Interviewer: How does a small protein grip a surface where greasy side chains lie among charged ones, spread over helices and a loop? That is the problem at this site on an ArsR family transcriptional regulator.

The target sequence is: MTVIPALTPDQLSLLADAFRLLGDPTRLRIVMHCMDGPRSVGAIACELGLSQPLVSHHLRLLRTARLLRAVRQARHVFYTVSDHHISHMIADLAAHMAEKTTDQDAAQHP

The starting minibinder is: SGYSQDFFAGLMLAWILAKLVVDQGIKATEEQFVDTAMQIIRQAYPELTERELRVLRRETRRLFRRAKRQKREAQ

Predicted complex (target, then binder):
């Protein structure tokens, strides 16, 4: 059964690794913050209540995985989501999880 | 509490796979899709627990149905 013909094994592995990075709550918050537009390290740190070294560390991981991209403007670096498909995936999953999750798990006998 | 980073990664992978199959018009029954997606997820994230795998299978099925619904509504 050739259900998913568009991905090579190497592409699937890279995708799986990228999603593992997004499974971290702090990295996910940073990505979601950048979905609304470009953000500097300082802005992300201030608005999320995180230290700049911690945010810089996460941004390096996210940039290397190509989930975010860096854009230089004058003397500043801004980060934004690399692809609208990433933004749409995250928004869709967030909506899915918010609408259905615990009721069915709670209805199962423990 | 109780779900690992790999569980959430698995949800993301299931969603992308569902969108690929549905949007490209690939002929697959729901069970064919779920079985194949779960094989891929298990291989990608071998440390998932049996509990996590059971929930992921259920969610994968729901995500496939959601992708189909989205395609119908876009037409």
């Amino acid at each position: 059964m050739t259900v998913i013909p568009a991905l090579t094994p190497d592409q699937l592995s890279l995708l799986a690794d990228a999603f593992r990075l997004l499974g971290d709550p702090t990295r996910l918050r940073i990505v979601m913050h950048c979905m609304d537009g470009p953000r500097s390290v300082g802005a992300i740190a201030c608005e999320l209540g995180l230290s700049q070294p911690l945010v810089s560390h996460h941004l390096r991981l996210l940039r290397t995985a190509r989930l975010l991209r860096a854009v230089r403007q004058a003397r500043h670096v801004f980060y934004t989501v690399s692809d609208h498909h990433i933004s749409h995936m995250i928004a869709d999953l967030a909506a899915h999880m918010a609408e259905k999750t615990t009721d069915q798990d709670a209805a199962q006998h423990p | 509490s109780g779900y690992s980073q790999d569980f959430f990664a698995g949800l993301m992978l299931a969603w992308i796979l569902a969108k690929l199959v549905v949007d490209q018009g690939i002929k697959a029954t729901e069970e064919q899709f779920v079985d194949t997606a779960m094989q891929i997820i298990r291989q990608a994230y071998p440390e998932l627990t049996e509990r996590e795998l059971r929930v992921l299978r259920r969610e994968t099925r729901r995500l496939f149905r959601r992708a189909k619904r989205q395609k119908r509504e876009a037409q």

Designer: Every structure here is a model, and every effect on binding is predicted from those models rather than measured. Each variant makes replacements in the reference, the best binder design so far, and is compared with it.

Interviewer: Take I16A, A44H and T49S. I16 touches target F19 and M89, A44 grazes target A16, and T49 has no steady partner.

Designer: This variant ranks better and becomes the reference. Binder A16 keeps target F19, while H44 lies against target L12, S13 and A16 and hydrogen-bonds through its backbone to R20. Histidine plausibly fills unused space, though its contribution isn't isolated.

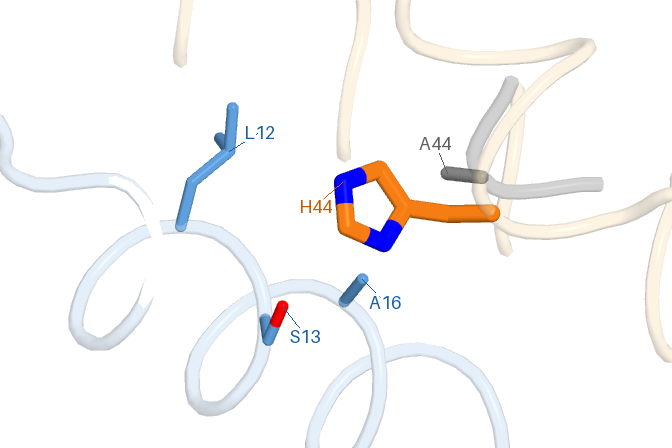
A44H beside target L12, S13 and A16, with the old side chain gray, the new one orange and target residues blue. Throughout, dashed lines are the polar contacts of just the one model drawn; some don't hold up in repeat predictions, and the text doesn't count them.

Interviewer: What about A9V with A16T? Both alanines sit in the first helix, against target F19.

Designer: The pair is predicted to weaken binding greatly. No reliable bound arrangement emerges, so I can only suggest that these beta-branched residues crowd target F19 or destabilize the helix.

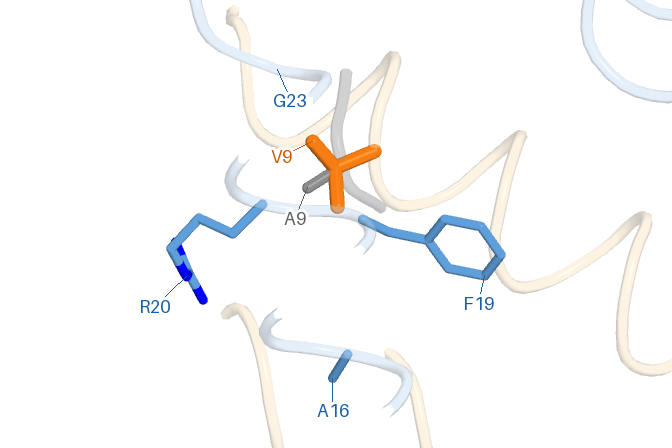
A9V near target A16, F19, R20 and G23.

Interviewer: And W15K, E30D and H44A? W15 rests on target D92 and L93, H44 covers target L12, S13 and A16, and E30 makes no lasting contact.

Designer: That is a far poorer predicted binder. K15 forms a salt bridge with target D92 but leaves L93, and A44 keeps only the backbone bond to target R20. The new charge pair apparently cannot repay the lost packing.

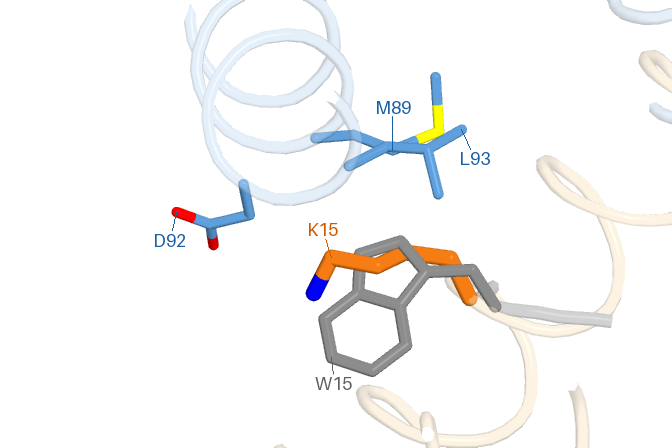
W15K with target M89, D92 and L93.

Interviewer: W15M and H44D change those same packing residues, together with E59S, where the glutamate hydrogen-bonds to target H96. What happens?

Designer: It ranks far worse, and the binder cannot be placed with confidence. Removing both rings and a hydrogen-bond partner may loosen several patches at once.

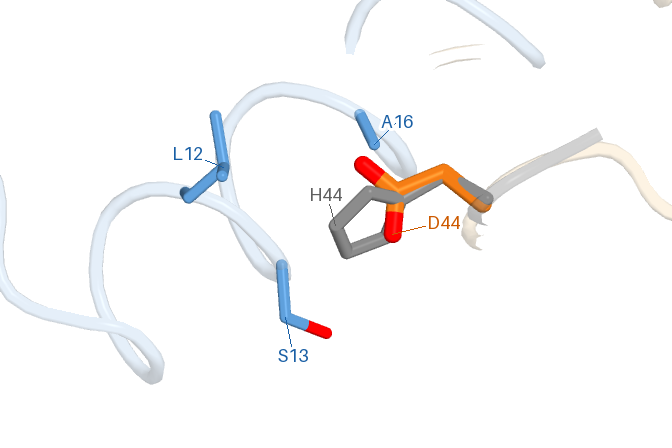
H44D alongside target L12, S13 and A16.

Interviewer: How do A9S and R62N fare? A9 meets target F19, and R62, in the third helix, leans on target K100.

Designer: Predicted binding is about unchanged, so the reference stays. S9 still touches target F19 and adds a hydrogen bond to its backbone, while N62 hardly reaches target K100. Serine seems small enough to fit.

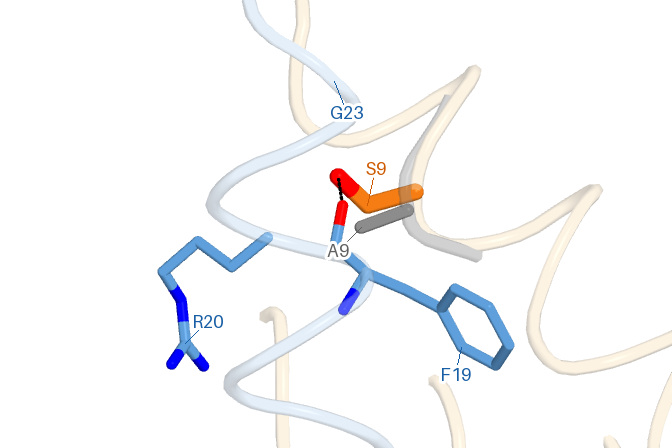
A9S next to target F19, R20 and G23.

Interviewer: Consider W15Y, K19R and K66 in place of arginine, R66K. W15 contacts target D92 and L93, K19 has no regular partner, and R66 touches target H96 and pairs with E99 and D103.

Designer: The combination is predicted to boost binding and is carried forward. Y15 contacts target M89, D92 and L93, hydrogen-bonding to D92. K66 retains only target E99, and R19 stays unengaged. A ring with a hydrogen-bond donor may suit this partly acidic patch, but the credit cannot be divided.

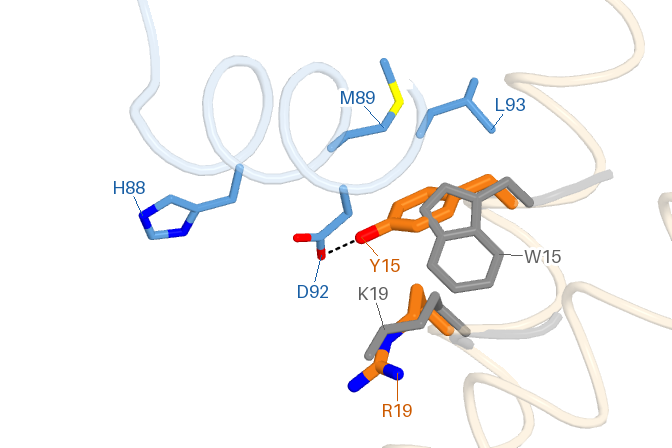
W15Y and K19R with target H88, M89, D92 and L93.

Interviewer: What of L11Y, L17F and R65V? L11 lies on target L93 and M97, L17 on target I4, and R65 has no stable contact.

Designer: This underperforms badly in silico. Y11 adds a hydrogen bond to target H96 and F17 reaches target L12, but binder M12 loses target M89 and binder L63 loses target L93. The larger rings may wedge neighboring surfaces apart.

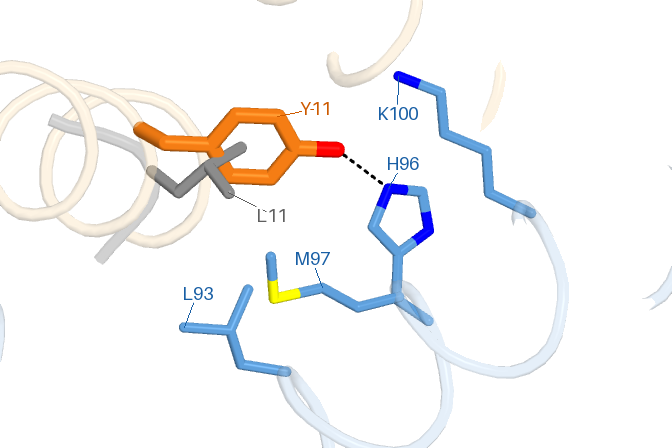
L11Y among target L93, H96, M97 and K100.

Interviewer: And M12I with V21F? M12 nestles among target F19, L22, M89 and L93, while V21 brushes target V3 and I4.

Designer: They are predicted to diminish binding. I12 keeps the same partners and F21 settles on target V3, so the contacts don't explain the decline.

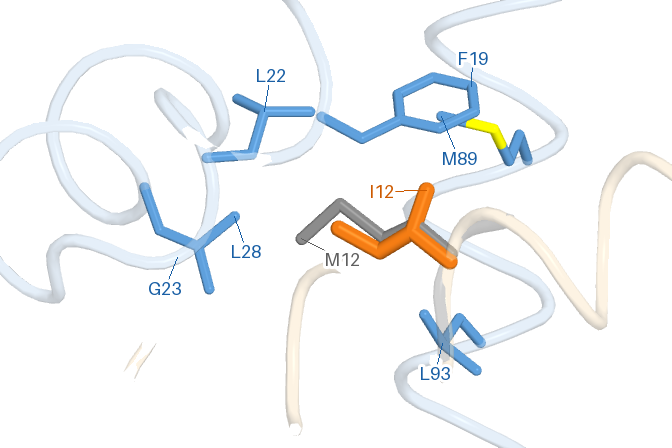
M12I amid target F19, L22, M89 and L93.

Interviewer: Suppose that methionine changes by M12L, along with R65H at the position lacking a partner.

Designer: The variant ranks about level and isn't adopted. Binder L12 holds target F19, L22 and L93, trading M89 for I90, while binder A16 picks up target M89. Leucine appears to fill this hydrophobic pocket adequately.

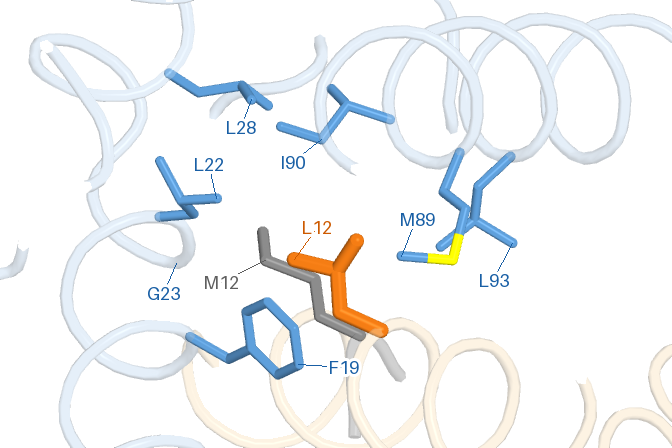
M12L amid target F19, L22, M89, I90 and L93.

Interviewer: Y15W and K66R restore earlier residues. Y15 currently touches target M89 and L93 and bonds to D92, and K66 pairs with target E99. What is the result?

Designer: It outperforms the reference in silico and replaces it. W15 keeps the tyrosine's contacts, hydrogen bond included, and adds target H88. R66 bridges target D92 and E99 and rests on H96, and binder Q70 bonds to target D92. The broader ring and arginine's spread-out charge may cover this patch better. Yet the design differs from the first variant only by K19R, which showed no steady contact when introduced, so the contacts don't readily explain why both steps rank better.

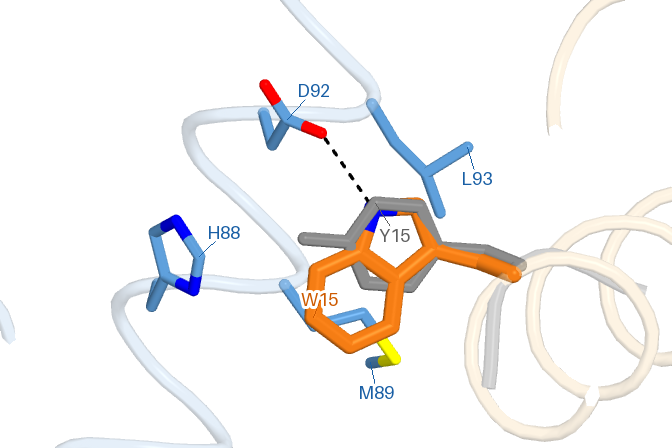
Y15W against target H88, M89, D92 and L93.

Interviewer: What follows from L11V, E59L and R65P? L11 now skims target L93, E59 bonds to target H96 and touches K100, and R65 grazes target H109.

Designer: A much poorer predicted binder. None of the new residues holds a contact, and binder W15 loses target H88 and its bond to D92. Leucine's side chain cannot hydrogen-bond, and proline probably disturbs the third helix.

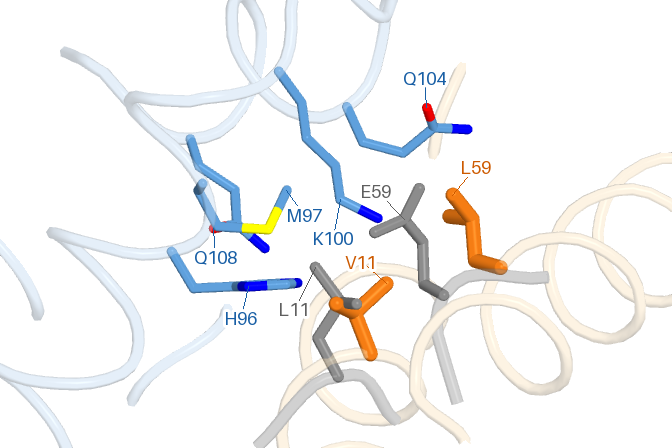
E59L and L11V near target H96, M97 and K100.

Interviewer: How about A16L, I40S and R65N? Binder A16 touches target F19, I40 in the second helix touches target L12, and R65 just reaches target H109.

Designer: There is little predicted difference, and the reference stands. L16 stays on target F19, S40 scarcely meets target L12, and N65 has no partner. Position 16 seems to accept more bulk, although opposing effects could be cancelling.

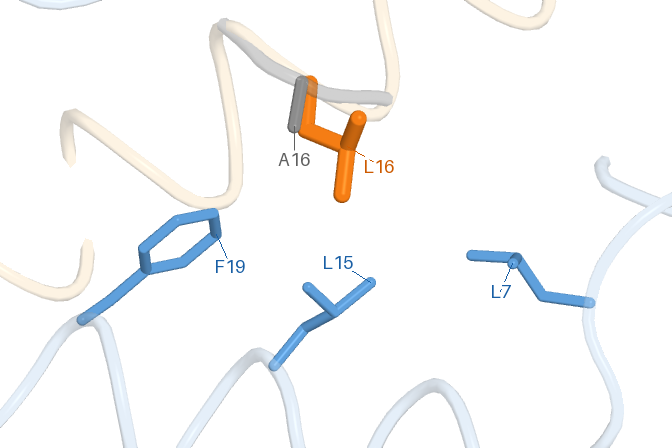
A16L beside target L7, L15 and F19.

Interviewer: Take Q24L, Y45K and R58L. Q24 brushes target A6, the loop residue Y45 lies on target A16 and bonds to its backbone, and R58 touches target A106 near the similarly charged K100.

Designer: These are predicted to diminish binding sharply, with no dependable model of the complex. Losing the tyrosine's ring and hydroxyl is a plausible cause, outweighing any relief of charge repulsion.

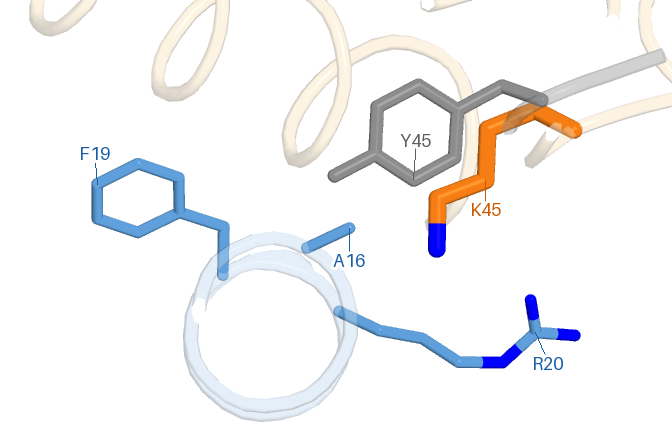
Y45K near target A16, F19 and R20.

Interviewer: And D6I with F8Q? D6 makes a salt bridge to target R20, and F8 lightly touches target G23 and M97.

Designer: That ranks worse. I6 merely leans on target R20, and Q8 skims target G23. Binder E47 takes up a salt bridge with that arginine, but binder Q5 loses its bond to the arginine's backbone. The aspartate may help seat the start of the first helix.

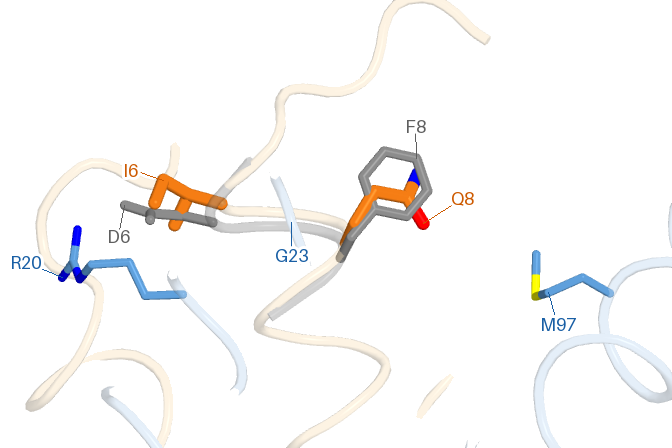
D6I and F8Q with target R20, G23 and M97.

Interviewer: What do L13S and V21L do? L13 sits against target L15 and F19, and V21 against target I4.

Designer: The variant underperforms by a wide margin in silico. Binder S13 keeps target F19 but loses L15, and L21 shifts to target V3. Serine is probably too small and polar for that greasy surface, though both variants enlarging position 21 also rank worse.

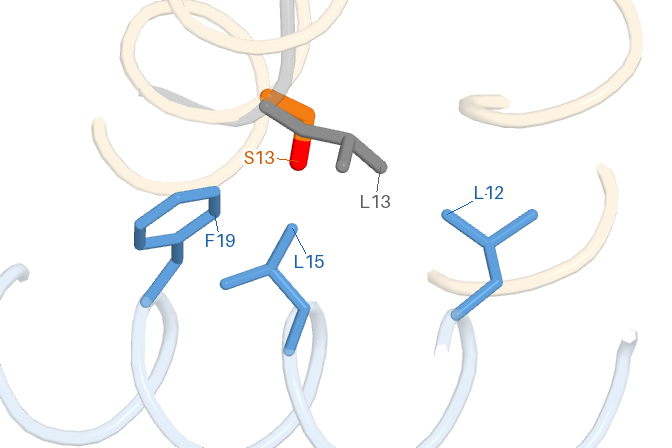
L13S facing target L12, L15 and F19.

Interviewer: Consider A9V, Y45W and R58Y. A9 contacts target F19, Y45 bonds to the backbone of target A16, and R58 lies by target A106 and K100.

Designer: It ranks far worse. V9 adds target R20, W45 touches target A16 without the hydrogen bond, and Y58 only grazes target T101. The missing hydroxyl or crowding by valine would each fit earlier variants, but neither is isolated from the loss of R58.

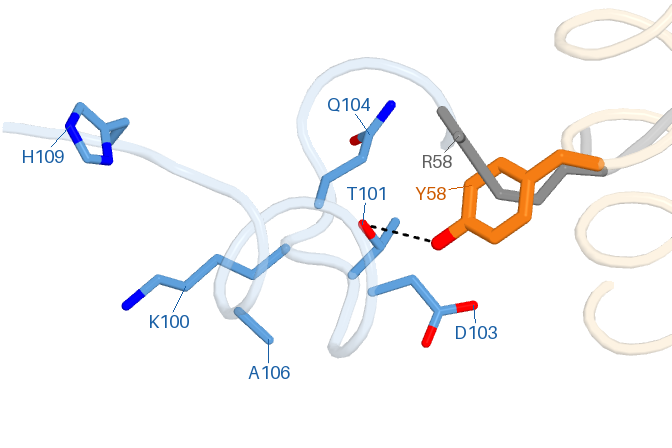
R58Y near target K100, T101 and A106.

Interviewer: What if L13S is paired with L63Q? L13 covers target L15 and F19, and L63 covers target L93 and H96.

Designer: This is predicted to weaken binding severely, and no trustworthy placement is found. Making both leucines polar probably removes hydrophobic support from separate helices.

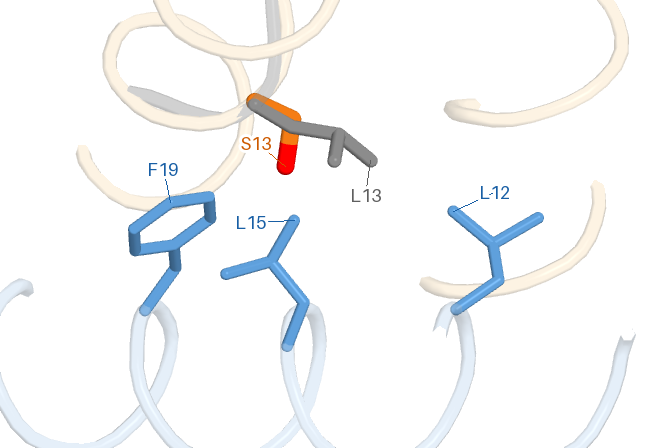
L13S shown with target L12, L15 and F19.

Interviewer: And Q5Y with E59H? Q5 touches target G23 and D24 and bonds to the backbone of R20, while E59 bonds to target H96 and meets K100.

Designer: It performs about the same in silico and isn't kept. Y5 gives up the backbone bond but extends to target P25. H59 preserves the bond to target H96 and touches M97. Unlike the serine and leucine variants, this one shows that bond intact, which may explain the tolerance.

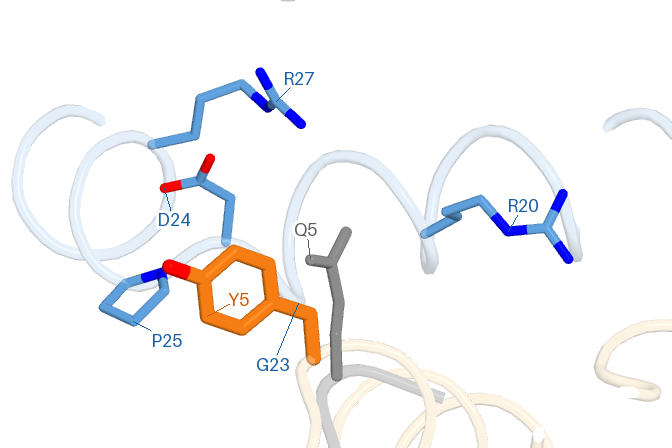
Q5Y beside target R20, G23, D24 and P25.

Interviewer: Which design is best overall?

Designer: The reference left by Y15W and K66R. It carries I16A, K19R, A44H and T49S relative to the start, and is a far better predicted binder, with a confidently modelled interface.

Its sequence is: SGYSQDFFAGLMLAWALARLVVDQGIKATEEQFVDTAMQIIRQHYPELSERELRVLRRETRRLFRRAKRQKREAQ

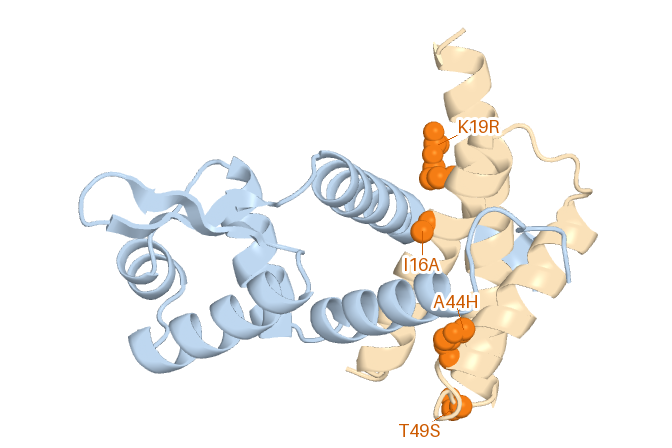
The whole final complex, with the target pale blue, the binder pale orange and side chains that differ from the start as orange spheres.

Interviewer: So what does this target want from a binder?

Designer: The predictions favor a hydrophobic first helix laid across target F19, M89 and L93. On the binder, that means a small residue at 9, methionine or leucine at 12, leucine at 13, alanine or leucine at 16, and an aromatic hydrogen-bond donor at 15, preferably tryptophan, facing target D92.

Around that core they favor matched polar groups: histidine at 44 and tyrosine at 45 beside target A16, aspartate at 6 for target R20, glutamate or histidine at 59 for target H96, and arginine at 66 for target D92 and E99.

They disfavor valine at 9, polar replacements for the leucines at 13 and 63, extra bulk at 21, loss of the rings at 15, 44 or 45, and proline in the third helix. These preferences are inferred from replacements made in combination, but together they suggest preserving the fit of the core, since added contacts often accompany weaker predicted binding when existing packing is lost.